# Nanobody substitutions against a dodecin domain-containing protein

Our target was a dodecin domain-containing protein from Euzebyales.

Target sequence: MAVLNSIELQGVSETGWREAANEALSEAGRTLRHIRRMDVLGTSAAVGSDGAVTEYRAQVRLTFEVETAHEREGRAGATPQGRPPRAGR

Starting nanobody, numbered sequentially along its chain: DVQLQESGGGSVQAGGSLTLSCTASGLDDGDTDIGWYRQAPGKERELIATILFDGILIYKDSVQGRFIITRDNTGDNTKSTVTLQMNRLKPEDTAVYYCNTYNIRDHTDTWGQGTRVTVSS

Predicted starting complex, target first:
């Protein structure tokens, strides 16, 4: 039986909102184990001084398994859970 | 090339349930996200639910808990069937629902032709 916890993050990307959400997931996967779900809470964009979009932003809630003390004692080294980094542009 | 076969959809009263199914063939091993987007008239196409290649589930927050996406990977590695169980449907869920695959290596989308879902109050 797993214990679950959640965190909220904002991902960013120059490319689009899908990419912004995936950046949050990829970064979280470097430290969190067994991410189960991402809920997309909303999207937004940052605009530069010339009026052009400078970055896309996605607000997400990640739900992941919390490792118990017994599981931690039996585990060899952490392996990041996550996708391969997506190509930026 | 990826090919999609969609099924399900139709009309239902508010509070009812529907199940959508999408079978994707021609997949690369382990590199494809599969899911559902929807588009209502006058609106942009929006994410509803996706299963990532590594099993992580993505939901639009407003459908989380009502919609359940699952993937059946029994059998052929070049095919995957994804099911969207839609429960407690609301009139706001009325839209055309599109199956989508996204290849994470070459960043290409494949879209189904769409399946209409109508929820009456």
């Amino acid at each position: 039986m797993a214990v679950l916890n959640s965190i909220e993050l904002q991902g960013v990307s120059e490319t689009g909102w899908r990419e912004a959400a995936n950046e949050a997931l990829s970064e979280a996967g470097r430290t969190l184990r067994h991410i189960r779900r991402m809920d997309v809470l909303g999207t937004s964009a940052a605009v530069g001084s010339d009026g052009a979009v400078t970055e896309y932003r996605a607000q997400v809630r990640l739900t992941f398994e919390v490792e118990t003390a017994h599981e931690r004692e039996g585990r060899a080294g952490a392996t990041p859970q996550g996708r391969p980094p997506r190509a930026g542009r | 090339d990826v090919q999609l076969q969609e099924s399900g959809g139709g009309s239902v009263q508010a509070g009812g349930s529907l199940t959508l199914s999408c079978t994707a063939s021609g997949l690369d091993d382990g590199d494809t996200d599969i899911g559902w987007y929807r588009q209502a008239p006058g609106k942009e196409r929006e994410l509803i639910a996706t299963i990532l290649f590594d099993g992580i589930l993505i939901y639009k927050d407003s459908v989380q808990g009502r919609f359940i996406i699952t993937r059946d990977n029994t059998g052929d590695n070049t095919k995957s069937t994804v099911t969207l169980q839609m429960n407690r449907l609301k009139p706001e869920d009325t839209a055309v629902y599109y199956c989508n695959t996204y290849n994470i290596r070459d960043h290409t989308d494949t879209w189904g032709q769409g399946t209409r879902v109508t929820v009456s109050s």

Every structure and every change in binding you will meet here was computed, not measured.

## 1. Y59Q

We begin in the binder's CDR2 with Y59Q, which was predicted to diminish binding sharply. Tyr59 had rested against the target's Arg37, while its backbone hydrogen-bonded to Met38 and Val40 on the same target strand. Glutamine kept that backbone pairing and hydrogen-bonded to Arg37, but the packing went, so an aromatic face seems to suit this arginine better than an amide. Elsewhere, binder Gln64 left Arg37 and bonded to target Arg61, and binder Ile56 lost target Leu25.

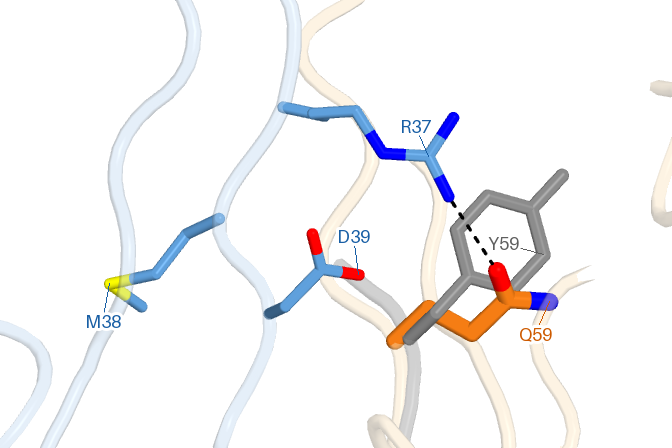
Y59Q beside target Arg37, Met38 and Asp39, with the old side chain in gray, the new one in orange and target residues in blue. The close-ups each come from a single predicted structure, whose polar contacts are dashed; the discussion ignores those that don't recur across predictions.

## 2. I34M

Next came I34M in CDR1, and it was predicted to boost binding. Neither isoleucine nor methionine kept up any contact with the target, so the interface offers no explanation. This position usually faces a nanobody's core, where a flexible methionine may have adjusted the support for the binding loops. The variant became the best design so far, and Met34 was carried forward.

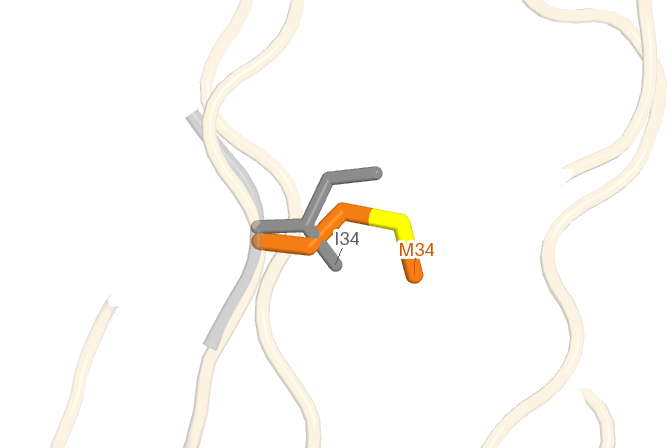
I34M, with no target residue near enough to be drawn.

## 3. Y59W

With Y59W, the variant ranked far worse than the best design so far. Tyrosine had lain against the target's Arg37, and with tryptophan the complex could no longer be modelled reliably. So being aromatic was not enough. Perhaps the larger ring did not fit beside the paired backbones.

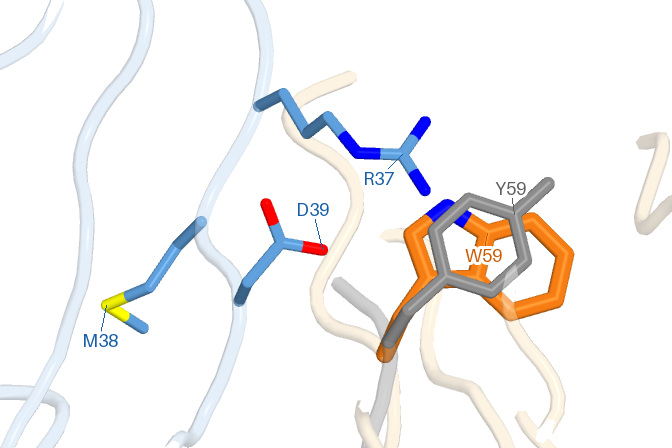
Y59W near target Arg37, Met38 and Asp39.

## 4. L52M

For L52M, in CDR2, the predicted effect was neutral. Leu52 had only grazed Leu25 on the target's helix, whereas the longer methionine settled against it. That looks like a sensible hydrophobic pairing, but notice that a closer contact brought no clear gain. Leucine stayed.

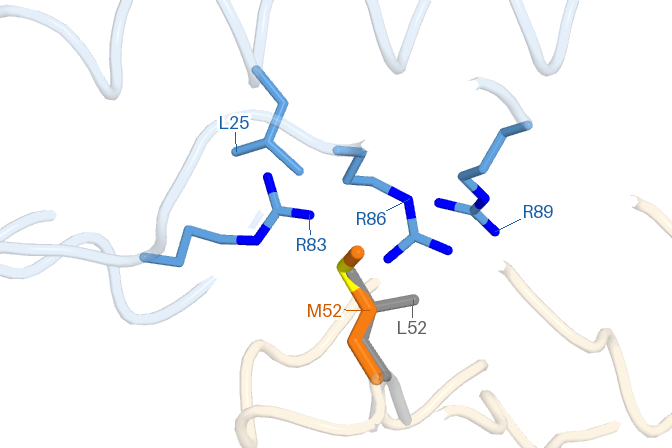
L52M among target Leu25, Arg83, Arg86 and Arg89.

## 5. I56V

The CDR2 substitution I56V was predicted to destabilize the complex. Ile56 had nestled against the target's Ile35. Valine, one carbon smaller, merely brushed that residue, along with Arg36, Arg37 and Arg83. A salt bridge formed between binder Asp33 and target Arg86, but it did not rescue the variant. The likely lesson is that this hydrophobic contact needed isoleucine's reach.

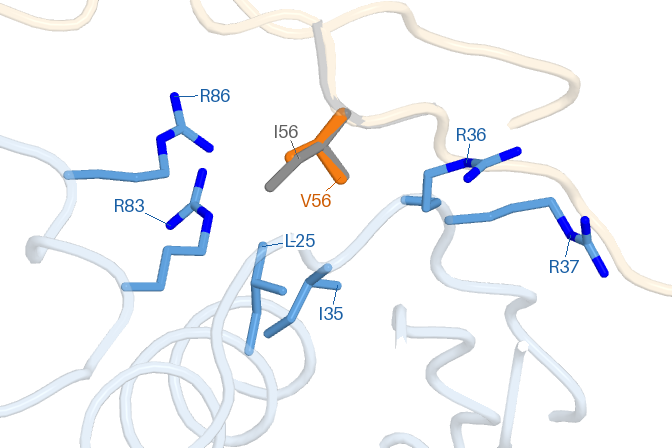
I56V with target Leu25, Ile35, Arg36, Arg37, Arg83 and Arg86.

## 6. Y59K

Back at binder position 59, Y59K had a strongly negative predicted effect. Tyrosine's contact with target Arg37 gave way to a model with no dependable binding arrangement. We can infer that a flexible chain was a poor replacement for the ring, and a positive charge next to arginine may have added to the trouble.

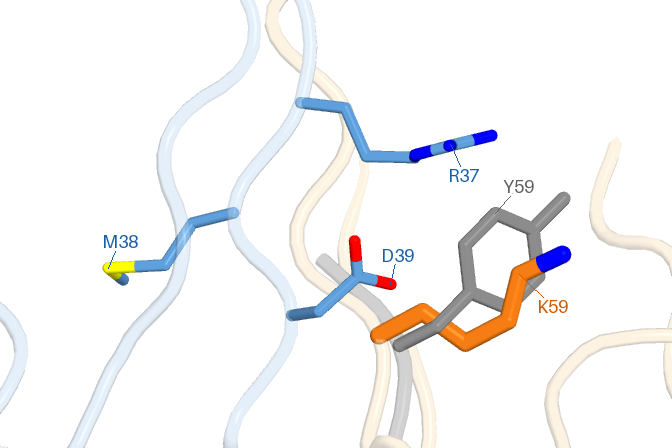
Y59K near target Arg37, Met38 and Asp39.

## 7. Y59L

Y59L was predicted to diminish binding greatly. Leucine is hydrophobic and uncharged, yet with it in place of the tyrosine beside target Arg37, the nanobody's placement became uncertain. Put that together with glutamine, tryptophan and lysine, and the site appears to have wanted a flat ring of tyrosine's size, possibly with its hydroxyl too. Tyr59 remained.

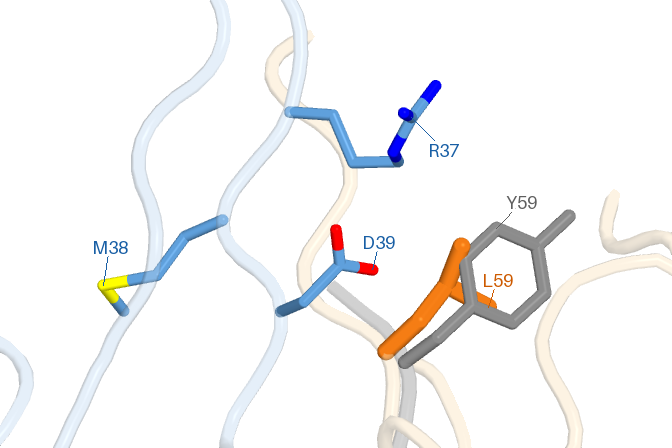
Y59L near target Arg37, Met38 and Asp39.

## 8. Y102H

Now to CDR3, where Y102H ranked far worse than the best design so far. Tyr102 had leaned on Arg18 of the target's helix. The histidine variant yielded no trustworthy complex, which leaves us no new contacts to inspect. Histidine offers an arginine a smaller, more polar ring, but we cannot tell whether that was the cause.

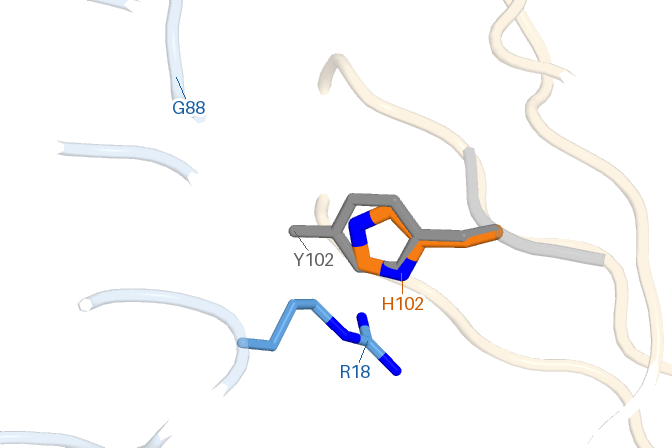
Y102H laid onto the earlier design's pose, with target Arg18 and Gly88.

## 9. I58V

In CDR2, I58V was predicted to stabilize the complex. Both isoleucine and valine sat against the target's Met38, so the changes in contact lay elsewhere. Binder Asp33 gained a salt bridge to target Arg86, binder Ile56 reached target Arg37, and binder Tyr102 reached target Arg89. A smaller side chain that still suits a strand may have let the nanobody seat more closely. With Val58 joining Met34, this became the best design so far.

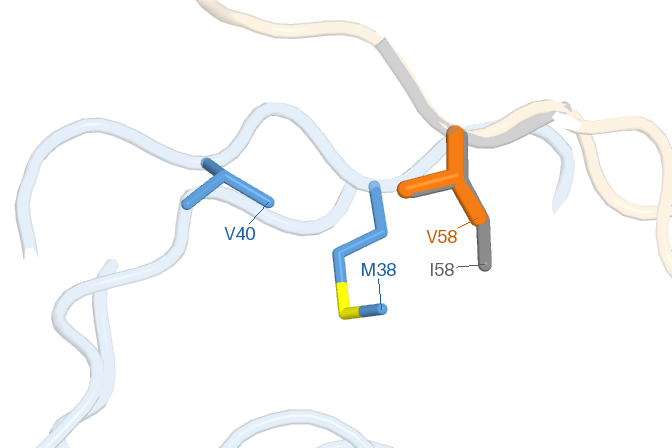
I58V beside target Met38 and Val40.

## 10. Y102F

Y102F left predicted binding essentially unchanged. Tyr102 had been touching the target's Arg18 and Arg89, and phenylalanine held on to Arg18 alone. Binder His107 also stopped resting against target Gly88. Apparently the hydroxyl and those loop contacts were dispensable here. Tyrosine was retained.

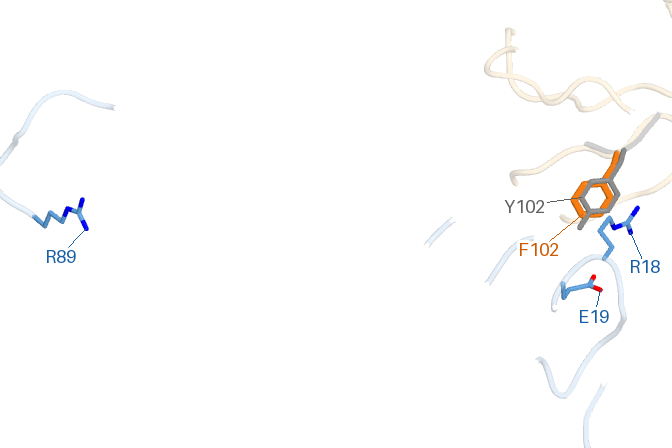
Y102F with target Arg18, Glu19 and Arg89.

## 11. D109Y

Further along CDR3, D109Y was predicted to destabilize the complex severely. Asp109 had formed a salt bridge with the target's Arg18, which the neutral tyrosine hardly reached.

Look at how far the change spread. Binder Asp33 switched from target Arg86 to Arg18, and binder Tyr102 gained a hydrogen bond to target Glu19. Binder Asp54 lost its salt bridge to target Arg83, and binder Leu57 lost its side contact with target Arg37. The acid at 109 may therefore have helped position the whole nanobody.

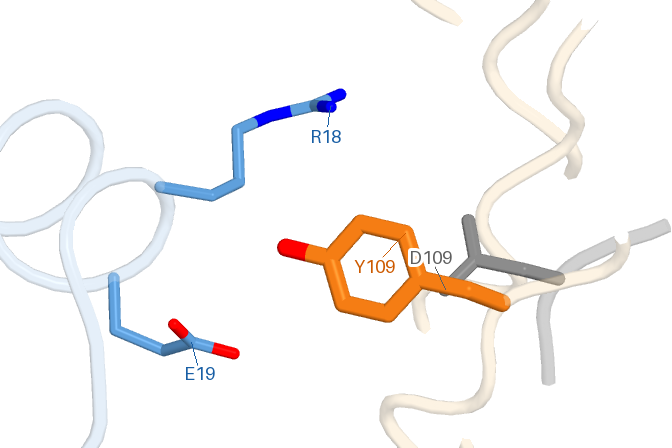
D109Y beside target Arg18 and Glu19.

## 12. L52F

The predicted effect of L52F was negative. Leu52 had only skimmed the target's Leu25, Arg83 and Arg86, while phenylalanine pressed against Leu25 and Arg86. Binder Tyr37 gained a hydrogen bond to target Arg18, but binder Ile56 came away from target Arg37. Since flexible methionine had been tolerated here, the rigid ring may have nudged CDR2 out of its preferred seat.

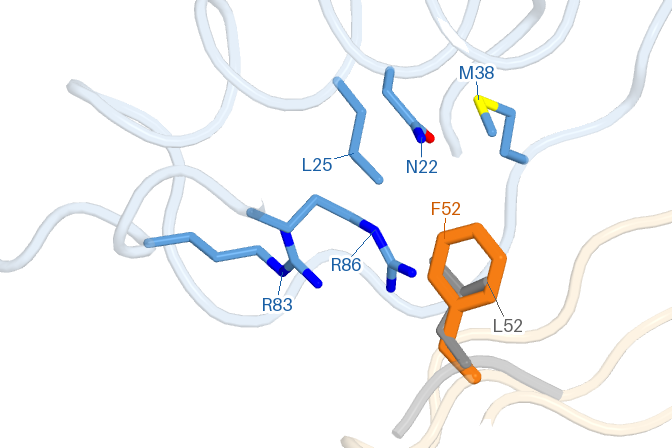
L52F among target Asn22, Leu25, Met38, Arg83 and Arg86.

## 13. D54Y

D54Y, also in CDR2, ranked far worse. Aspartate had paired with the positive charge of Arg83 in a target loop, and with tyrosine no credible bound structure emerged. The lost charge could be responsible, but so could the added bulk or a change in the shape of the CDR2 turn. This variant did not separate those possibilities.

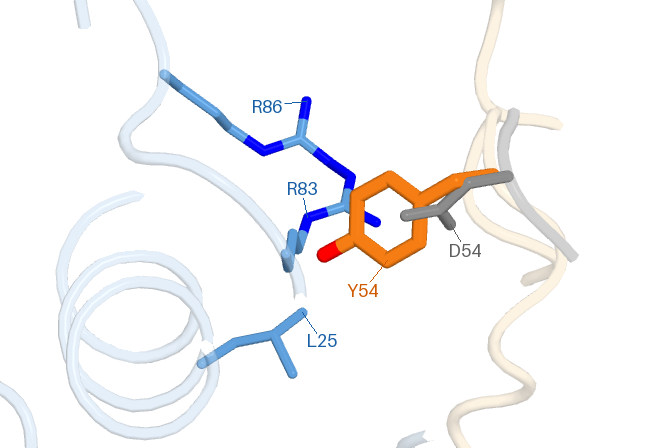
D54Y laid onto the earlier design's pose, with target Leu25, Arg83 and Arg86.

## 14. F53V

Next door, F53V was predicted neither to boost nor to diminish binding appreciably. Phe53 had lain against the target's Arg86, whereas valine found no lasting partner. The salt bridges from binder Asp33 to target Arg86 and binder Asp54 to target Arg83 also disappeared, as did binder Tyr102's contact with target Arg89.

That suggests these loop contacts counted for little, and that D54Y involved more than a broken salt bridge. Phe53 stayed.

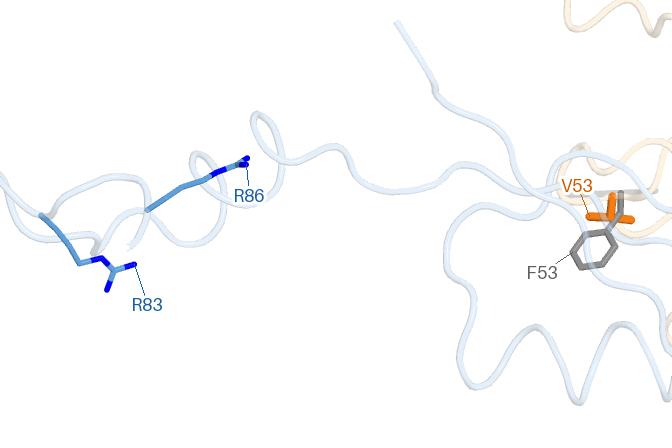
F53V near target Arg83 and Arg86.

## 15. Y102H

Y102H returned, now in the design carrying Val58, and ranked about level with it. Where tyrosine had touched the target's Arg18 and Arg89, histidine lay against Arg18 and hydrogen-bonded to it. Binder His107 lost its packing against target Gly88.

Recall that this substitution had ranked far worse with Ile58. Perhaps Val58 made the complex more forgiving, although the earlier model was too uncertain to show how. Tyr102 was kept.

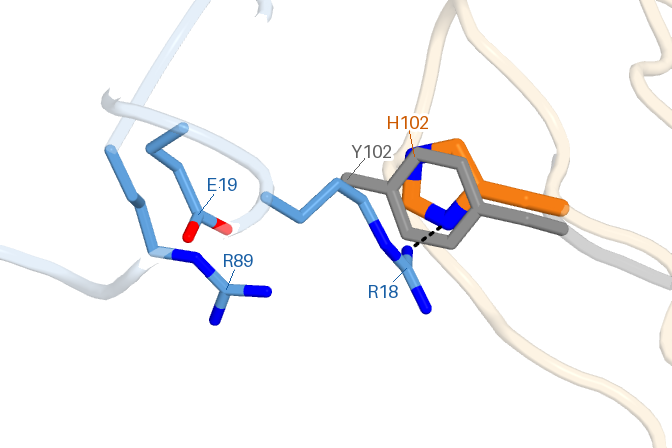
Y102H with target Arg18, Glu19 and Arg89.

## 16. H107K

The CDR3 substitution H107K had no clear predicted effect. His107 had rested against the target's Gly88 and hydrogen-bonded to its backbone, while lysine made no persistent contact. Once again, a hold on this target loop seemed expendable. Histidine remained in place.

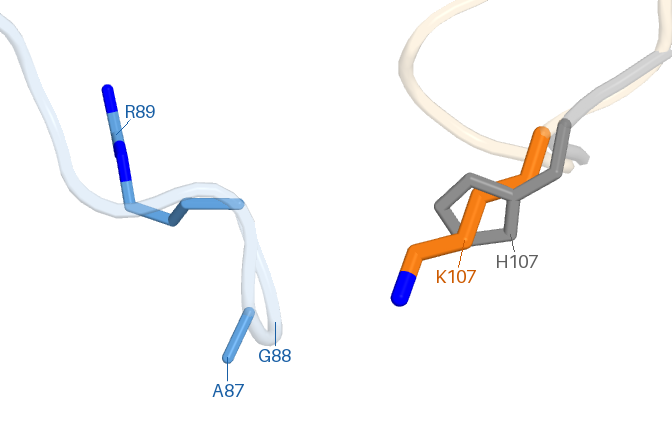
H107K near target Ala87, Gly88 and Arg89.

## 17. V58F

V58F was predicted to diminish binding drastically. Valine had fitted against the target's Met38, and with phenylalanine the nanobody had no well-defined position on the target. We now have a consistent size trend, with valine ahead of isoleucine and phenylalanine far behind valine. Space beside the paired strands was probably tight.

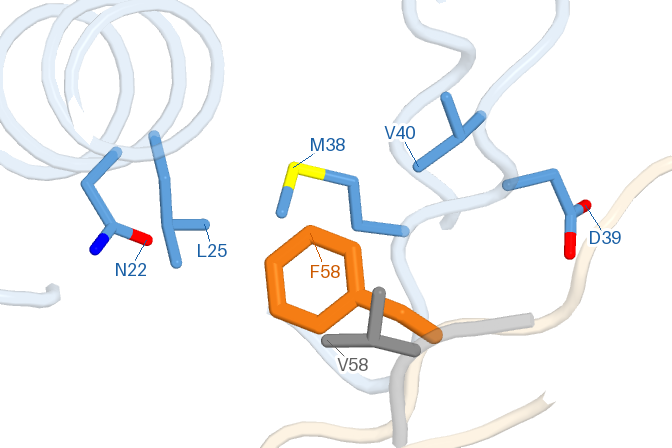
V58F laid onto the earlier design's pose, with target Asn22, Leu25, Met38, Asp39 and Val40.

## 18. I56S

For I56S, the predicted effect was strongly negative. Ile56 had been tucked among the target's Leu25, Ile35, Arg37 and Arg83, and the serine variant could not be placed with any certainty. Valine had already cost something here, and small, polar serine gave up much more hydrophobic surface. Both results point to a patch that needed filling.

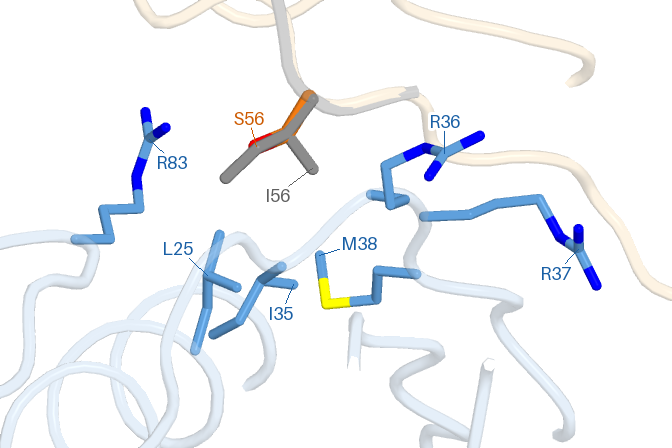
I56S laid onto the earlier design's pose, with target Leu25, Ile35, Arg36, Arg37, Met38 and Arg83.

## 19. I104E

I104E, in CDR3, ranked about the same as the best design so far. Ile104 had made only glancing contact with the target's Arg86, Ala87 and Arg89. Glutamate lay along Arg86 and formed a salt bridge with it, while binder Tyr102 lost target Arg89 and binder His107 lost its packing against target Gly88. The gain and losses may have cancelled, or all may have mattered little. Isoleucine was retained.

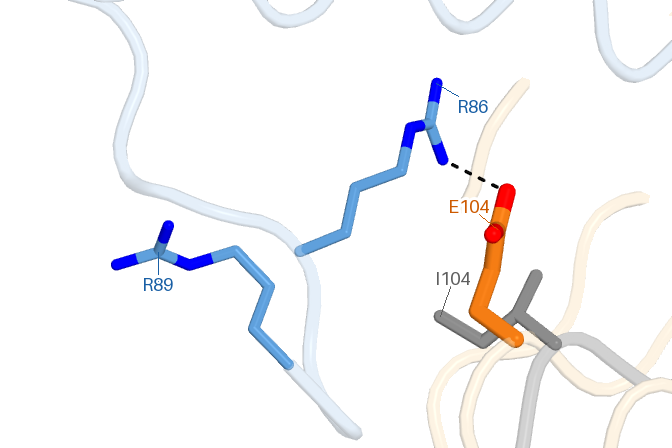
I104E beside target Arg86 and Arg89.

## What this target wants from a binder

The best design overall carried I34M and I58V. It ranked far better than the starting nanobody, and its interface was modelled with confidence.

Final sequence: DVQLQESGGGSVQAGGSLTLSCTASGLDDGDTDMGWYRQAPGKERELIATILFDGILVYKDSVQGRFIITRDNTGDNTKSTVTLQMNRLKPEDTAVYYCNTYNIRDHTDTWGQGTRVTVSS

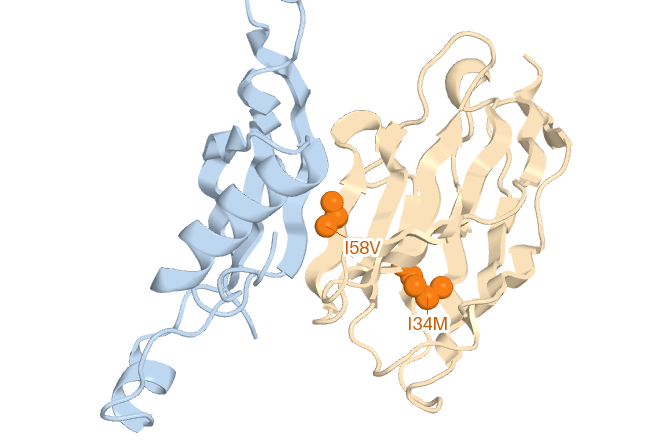
The whole final complex, with the target in pale blue, the binder in pale orange and the side chains that differ from the start as orange spheres.

So what should you take away? The predictions favor a binder that lays CDR2 along the target's strand, with the backbones of binder Leu57, Tyr59 and Asp61 hydrogen-bonding across target Arg36, Met38 and Val40. Around that pairing, they favor a close fit: tyrosine at 59 against target Arg37, a compact valine at 58 against Met38, and a full-sized hydrophobic isoleucine at 56 against Leu25 and Ile35.

They also favor keeping Asp109 opposite target Arg18, and Asp54 in the CDR2 turn, though perhaps for more than its charge. Methionine was preferred at binder position 34, for reasons the contacts did not reveal. Position 102 accepted tyrosine, phenylalanine or histidine against Arg18 once Val58 was present.

The predictions argue against bulky rings at binder positions 52, 54, 58 and 109, a smaller side chain at 56, and every replacement tried for Tyr59. And gaining or losing contacts with the target's loop from Arg86 to Arg89 often made little predicted difference, so I would look after the strand and its neighbouring side chains first.